Client: My target is the large ribosomal subunit protein eL22: MTSKTVAKGGSAKTNKKAPQKQKYIIDASSPSRDSIFDSAAFEKFLHDKIKINGRPGQLGDVVTITRSDDHKITITTSTHVFSKRYMKYLTKKFMKKKKIRDWLRVVSTDPHSYEIRYFNISNEAEDDEEE

My starting nanobody is: QVQLQESGGGLVQAGGSLRLSCAASGNISGILAIGWYRQAPGKEREFVAGILLGVRLRYADSVKGRFTISRDNAKNTVYLQMNSLKPEDTAVYYCAVMSTTGRYDANLEQYWGQGTQVTVSS

Predicted starting complex, target first:
Amino acid sequence: MTSKTVAKGGSAKTNKKAPQKQKYIIDASSPSRDSIFDSAAFEKFLHDKIKINGRPGQLGDVVTITRSDDHKITITTSTHVFSKRYMKYLTKKFMKKKKIRDWLRVVSTDPHSYEIRYFNISNEAEDDEEE
Amino acid sequence: QVQLQESGGGLVQAGGSLRLSCAASGNISGILAIGWYRQAPGKEREFVAGILLGVRLRYADSVKGRFTISRDNAKNTVYLQMNSLKPEDTAVYYCAVMSTTGRYDANLEQYWGQGTQVTVSS
Repeated sequence: MTSKTVAKGGSAKTNKKAPQKQKYIIDASSPSRDSIFDSAAFEKFLHDKIKINGRPGQLGDVVTITRSDDHKITITTSTHVFSKRYMKYLTKKFMKKKKIRDWLRVVSTDPHSYEIRYFNISNEAEDDEEE
Repeated sequence: QVQLQESGGGLVQAGGSLRLSCAASGNISGILAIGWYRQAPGKEREFVAGILLGVRLRYADSVKGRFTISRDNAKNTVYLQMNSLKPEDTAVYYCAVMSTTGRYDANLEQYWGQGTQVTVSS
């Protein structure tokens, strides 16, 4: 109800074409090599938790999730079904479930990618406000 | 599997200092992180400072420059030196560790001490 209103109340001028494929990469290589981050568990978490039309765990042909040997998680969609920020949200949710959230940052490295990094002494959160 | 004992809490005037200690015992070989959290009345528990993988330090923004975490490897003890204390630092301070459950899985468990009260009077 409110989501329909927001979609219609927003500027319609940006909707010129049908939904497009999306590709997101979450690079967990650094903390995975240290055995802090379990990339296989993260892959399964995404498979189980990503919602399509409000329904989790029903990816079908719409969303494909793969994990590389170097712990990069690639999420590919056939249509535009969620945002980059949704991927950041799910990544933070996984980290909280696994009790590692306080030790790791999710940093945007380009328009379609995140990297999972450690905090430094100076707290890099102020430098990572990309949404 | 891991036992944690905090000490060093108490009542102190604003601008004062306290040093908290957290001694770890039991199955300590699997500890990956150790640090301090705090919980003020009516608030959620929040991260204060910690050491990950023995070398990576993190501080909450609210305590940077005032608090220093350090450790004594020989005693398996972590310290939180708290300087320039403010009334908003009043909380129960908890020591916490993140540890593996075993060598063959990547499951991580979090263990908590019982907490030590820090009260900063204005």

How does it sit on the target?

Consultant: Every structure and outcome here reflects a model's prediction of the interface, not a laboratory measurement. Numbering is sequential along each chain.

Binder A33, F47, L52 and M98 surround target W103, with M98 also reaching target I100. Binder Y37 hydrogen-bonds to target D102, while binder R58 bonds to that residue's backbone and lies against target F119. Binder L52 and R56 meet target Y118, and binder L32 and L53 cover target I36. In CDR3, A106 and Q110 rest on target D38 and K99, respectively. Each step is compared with the best design so far, the template.

Client: What do R56K and R58P do in CDR2?

Consultant: The pair is far inferior by the score. The arginines contact target Y118, D102 and F119, but the variant has no reliable placement. Proline cannot supply the hydrogen bond of binder R58 and may distort the strand, though its effect is not isolated.

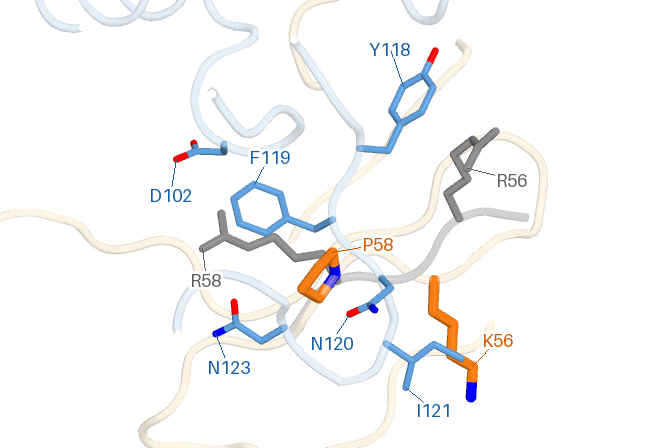
R56K and R58P are overlaid on the template's pose near target D102, Y118 and F119, with old side chains gray, new ones orange and target residues blue. Throughout, dashed lines are the polar contacts of just the one model drawn; the text goes by what most predictions agree on, which may be fewer bonds.

Client: What about L52P with R58I?

Consultant: The calculation strongly disfavors them. Binder L52 normally spans target W103 and Y118, and R58 bonds to the target's D102 backbone. No dependable pose remains, perhaps because a nonpolar contact and a polar anchor are disturbed together.

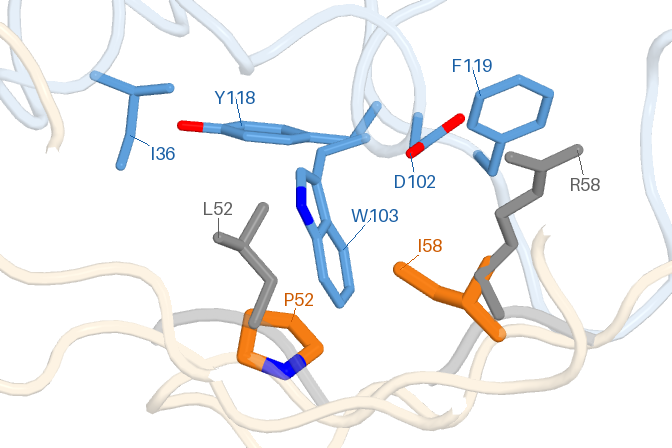
L52P and R58I are overlaid on the template's pose near target D102, W103 and Y118.

Client: And L52F with R58M?

Consultant: These too are far inferior by the score, and the binder's position becomes uncertain. Phenylalanine may be too bulky where leucine fits against target W103 and Y118, while methionine offers length without arginine's hydrogen-bond donors.

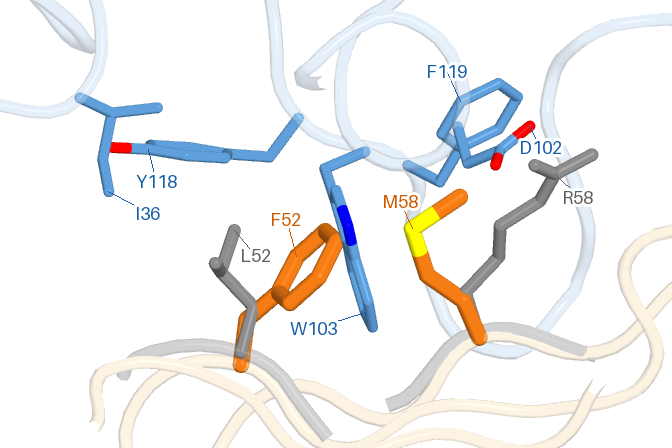
L52F and R58M are overlaid on the template's pose near target W103, Y118 and F119.

Client: In CDR1, how do L32N and A33S fare?

Consultant: They are heavily disfavored by the calculation. The original residues touch target I36 and W103, respectively, and the variant finds no convincing pose. Polar groups plausibly suit this greasy surface poorly, since burying them costs their contact with water.

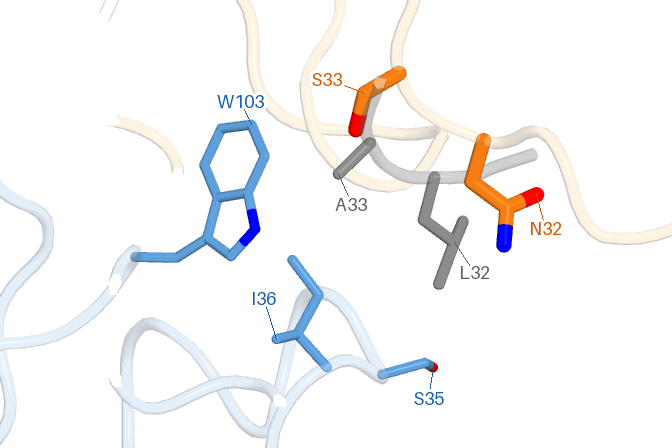
L32N and A33S are shown with target S35, I36 and W103.

Client: What happens with A33Y and R58K?

Consultant: The result is far inferior by the score, with no trustworthy placement. Tyrosine may crowd target W103 where alanine fits, and lysine may miss arginine's bond to the target's D102 backbone. Either could be responsible.

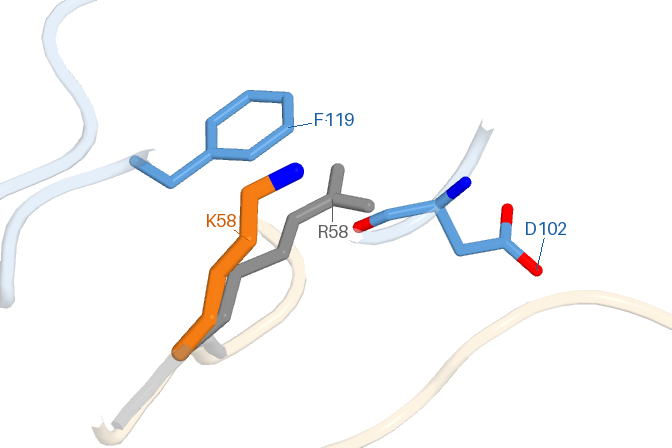
R58K is overlaid on the template's pose beside target D102 and F119.

Client: And L53Y with R56A?

Consultant: The calculation strongly disfavors them, so the starting design is still the template. Binder L53 lies on target D34 and I36, and binder R56 on target Y118. Enlarging one and shortening the other may spoil that fit, but the new pose is too uncertain to tell.

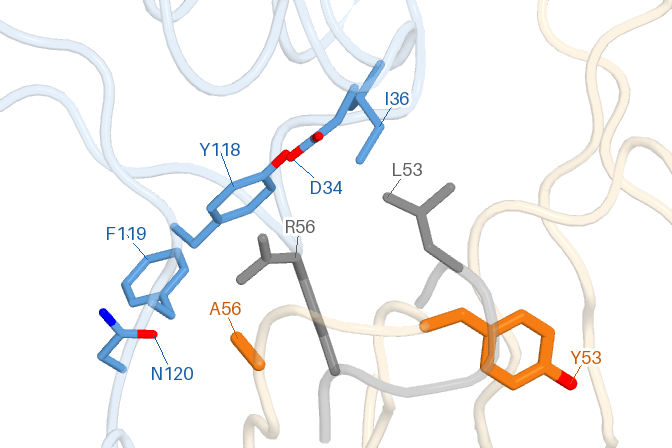
L53Y and R56A are shown with target D34, I36 and Y118.

Client: In CDR3, what do T100R and N107D do?

Consultant: They are superior by the score, and both enter the template. Neither old residue holds a steady contact. Now binder R100 hydrogen-bonds to the backbone of target S35, and binder D107 forms a salt bridge with target K98. Arginine's reach and aspartate's complementary charge may both help.

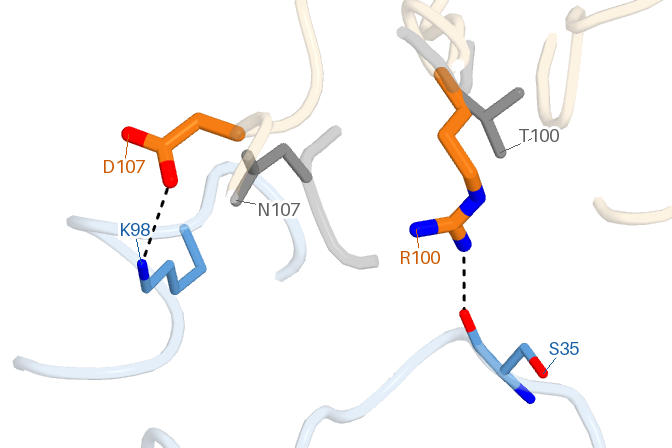
T100R and N107D are shown with target S35 and K98.

Client: How about E109S?

Consultant: It is level by the score, and the template keeps E109. The glutamate only grazes target K99, and serine makes no lasting contact, so there seems little to lose here.

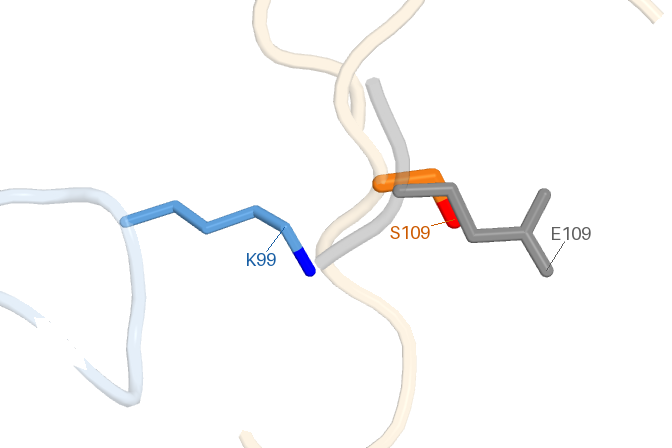
E109S is shown with target K99.

Client: What does L108F do?

Consultant: It is favored by the calculation and carried forward. Leucine only brushes target K98, K99 and I100, whereas phenylalanine settles against target I36 and I100. The larger ring probably fills that nonpolar patch more fully. Elsewhere, binder R58 gains a salt bridge to target D102, and binder R100 and D105 gain hydrogen bonds to the target's D34 backbone and S35, respectively. Binder D107 loses its salt bridge.

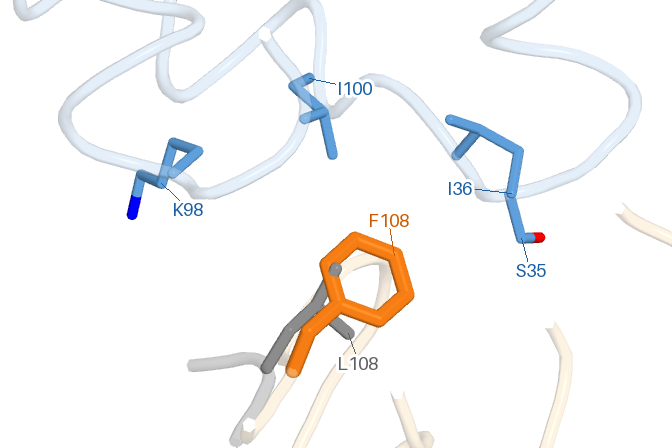
L108F is shown with target I36, K98 and I100.

Client: And L57I in CDR2?

Consultant: The score is about the same, so L57 stays. Leucine skims target F119 and N120, while isoleucine rests on target I121. Binder R58 also loses its salt bridge, and the changes bring no clear net gain.

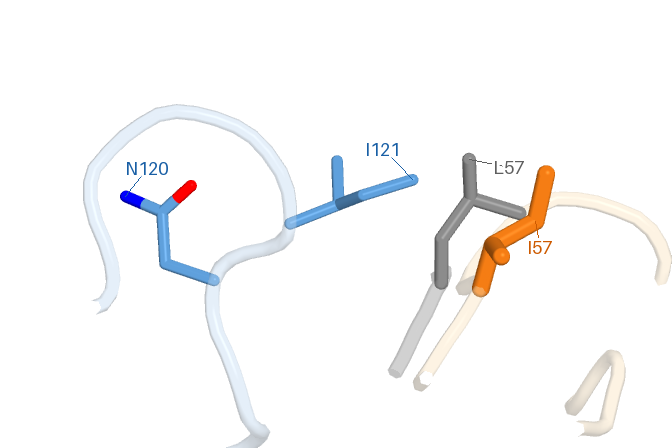
L57I is shown with target N120 and I121.

Client: What about R56Q with R58K?

Consultant: They are strongly disfavored by the calculation. The arginines' contacts with target Y118, D102 and F119 give way to an unreliable pose. Lysine keeps the charge but lacks arginine's flat hydrogen-bonding group, which may matter, although R56Q could also contribute.

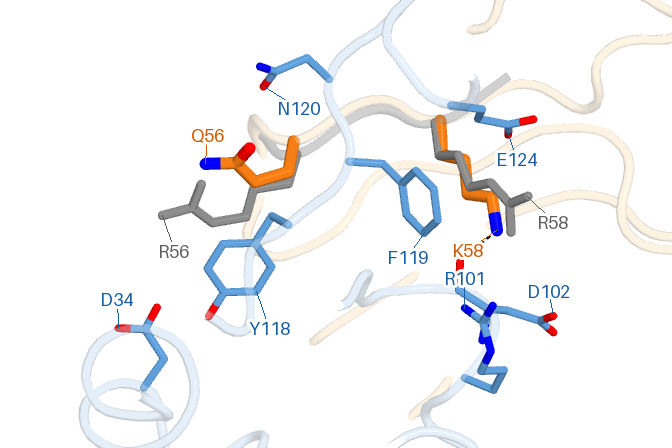
R56Q and R58K are shown with target D34, D102, Y118 and F119.

Client: How does A106L fare?

Consultant: It roughly ties by the score and is not kept. Alanine touches target F37 and D38, while leucine touches target S35 and D38. Binder D107 regains its salt bridge, but binder R58 loses its own, and the hydrogen bonds gained with L108F disappear. This looks like an even trade.

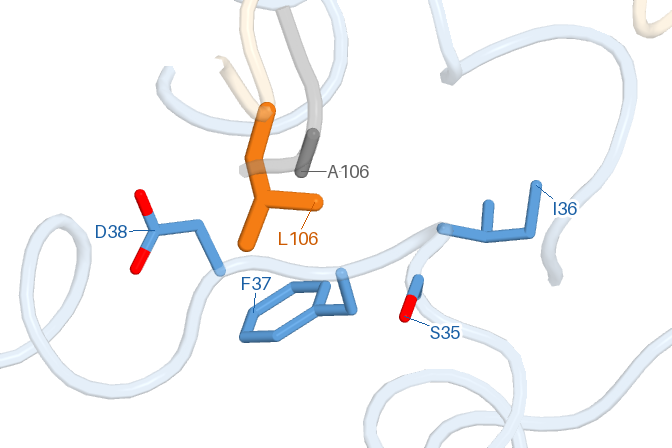
A106L is shown with target S35, F37 and D38.

Client: And R58V with R100K?

Consultant: They are far inferior by the score. The pose shifts, and valine lies against target W103 and F119 without arginine's bonds to target D102. Binder K100 makes no steady contact, giving up the target's D34 and S35 backbone. New links, including binder Y59 to target N120, apparently do not compensate.

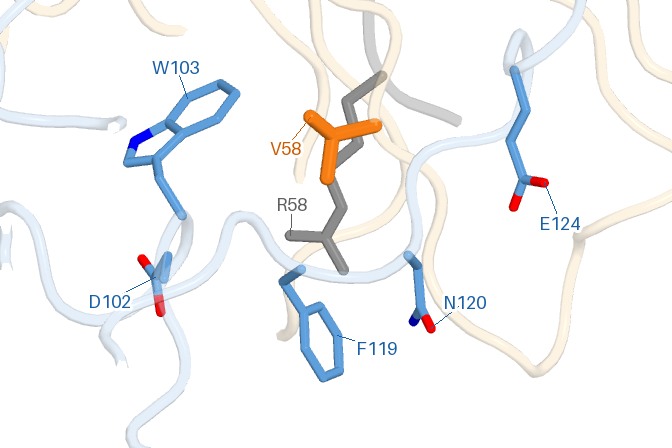
R58V is shown with target D102, W103 and F119.

Client: What does G30N do in CDR1?

Consultant: The calculation is indifferent, and G30 stays. Neither residue engages the target steadily. Binder R58 loses its salt bridge again, suggesting that this particular interaction is dispensable.

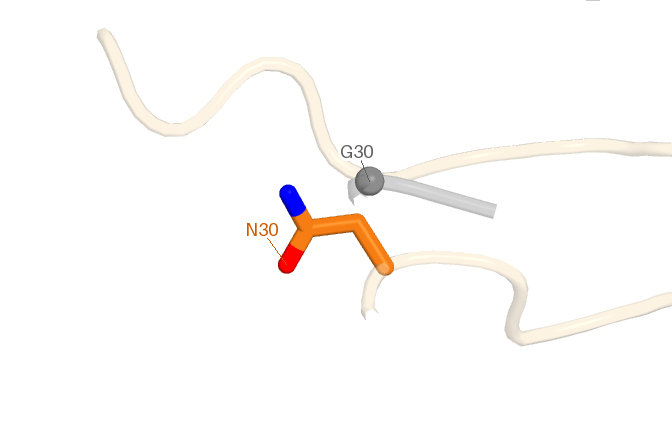
G30N is shown with no target residue close enough to draw.

Client: What about A33D with I51K?

Consultant: The pair is heavily disfavored by the calculation. Aspartate keeps alanine's contact with target W103 and adds a hydrogen bond, while binder position 51 hardly reaches that ring in either form. The binder's R58 salt bridge and D105 hydrogen bond are lost. These contacts don't explain so large a drop, but burying new charges might.

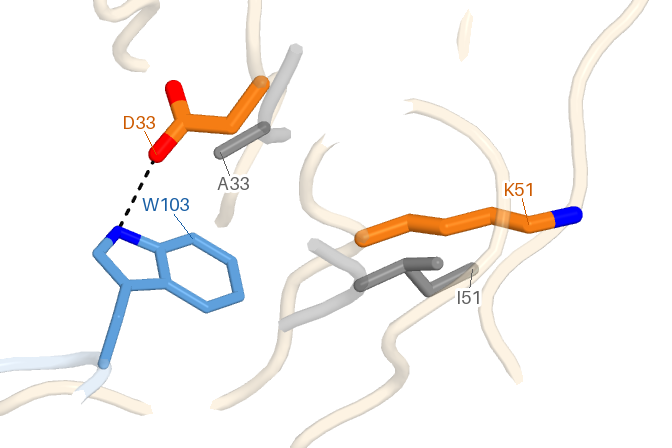
A33D and I51K are shown with target W103.

Client: And G50V alone?

Consultant: It is far inferior by the score. Glycine sits just within reach of target W103, and with valine the binder has no credible pose. There is probably no room for a branched side chain there.

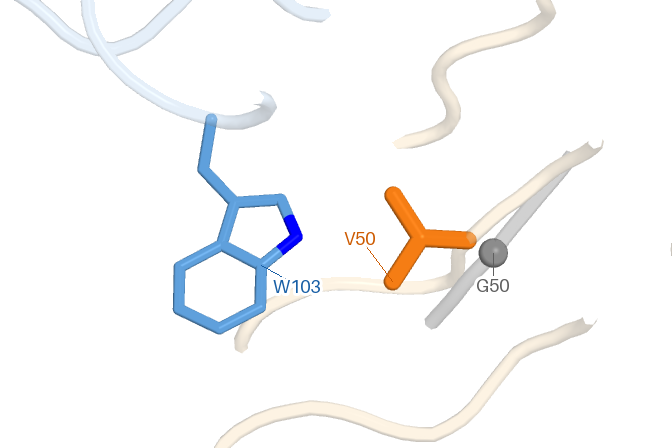
G50V is shown with target W103.

Client: How do L32V and M98L fare?

Consultant: They are favored by the calculation, and both join the template. Binder L32 by now only grazes target I36, whereas valine sits against it. Binder L98 contacts target K99 in place of methionine's partners, target I100 and W103. The binder's D107 salt bridge returns as that of R58 goes. A closer fit at target I36 may help, but neither mutation can be credited alone.

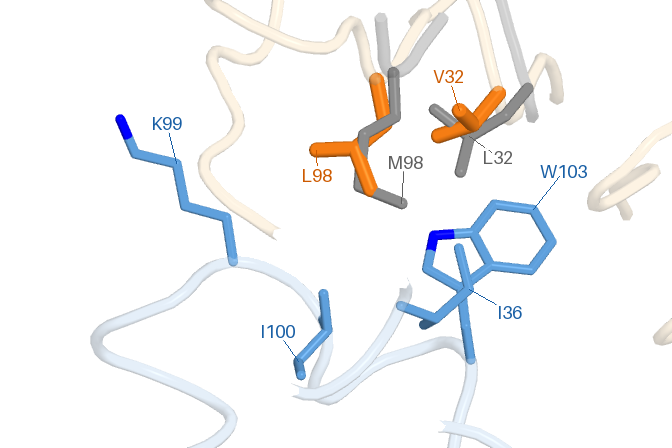
L32V and M98L are shown with target I36, K99, I100 and W103.

Client: What about L57V with F108L?

Consultant: They are inferior by the score, so the template stands. Binder L57 now rests on target I121, while valine merely brushes target N120. Leucine at binder position 108 scarcely reaches target I36 and I100, and binder D105 and A106 lose contacts too. This fits the earlier benefit of phenylalanine, although L57V may share the cost.

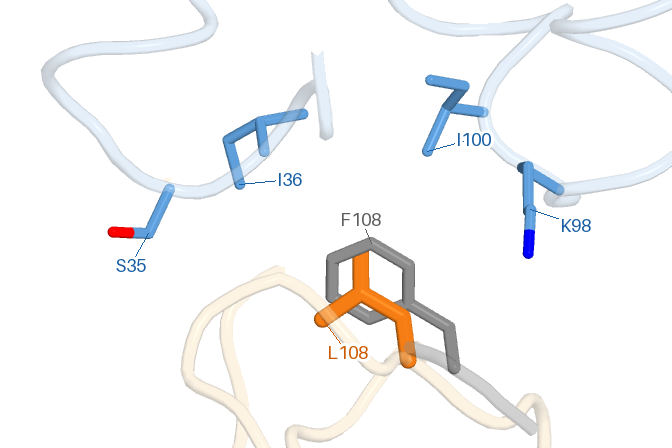
F108L is shown with target I36, K98 and I100.

Client: Which design comes out best overall?

Consultant: The one carrying L32V, M98L, T100R, N107D and L108F. It is far superior to the start by the score, and its predicted interface is confident. Its sequence is: QVQLQESGGGLVQAGGSLRLSCAASGNISGIVAIGWYRQAPGKEREFVAGILLGVRLRYADSVKGRFTISRDNAKNTVYLQMNSLKPEDTAVYYCAVLSRTGRYDADFEQYWGQGTQVTVSS

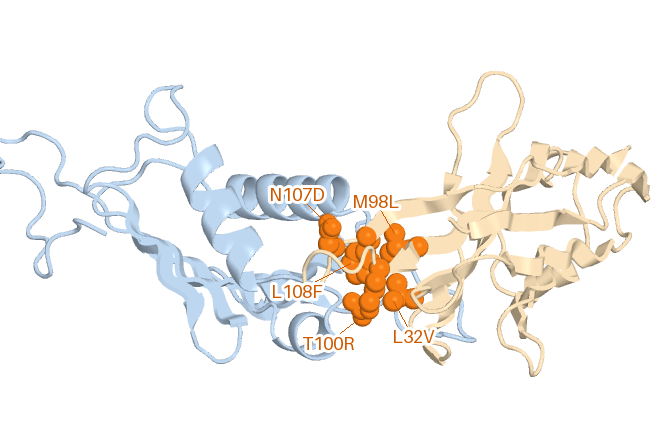
The whole final complex is shown with the target pale blue, the binder pale orange and the side chains that differ from the start as orange spheres.

Client: So what does this target want from a binder?

Consultant: The predictions favor a close, largely nonpolar fit around target W103 and Y118, with small binder residues at A33 and G50 beside the larger F47 and L52. They favor keeping binder Y37 and R58 as hydrogen-bond partners for target D102, and binder R56, which in the final design meets target Y118 and forms a salt bridge with target D34. Every replacement of either arginine fares much worse, though always alongside another mutation.

Around target I36 and I100, they favor hydrophobic binder residues: V32, L53 and especially the aromatic F108, the only gain isolated by a single mutation. Nearby, they favor binder R100 reaching the target's D34 and S35 backbone, and the binder's acidic D107 facing target K98. Binder positions 30, 57, 106 and 109 tolerate the single changes tried, without benefit.

The predictions argue against valine at binder position 50 and, on the weaker evidence of paired mutations, against proline in CDR2, aromatic replacements for binder L52 or L53, and bulky, polar or charged residues where binder A33 meets target W103.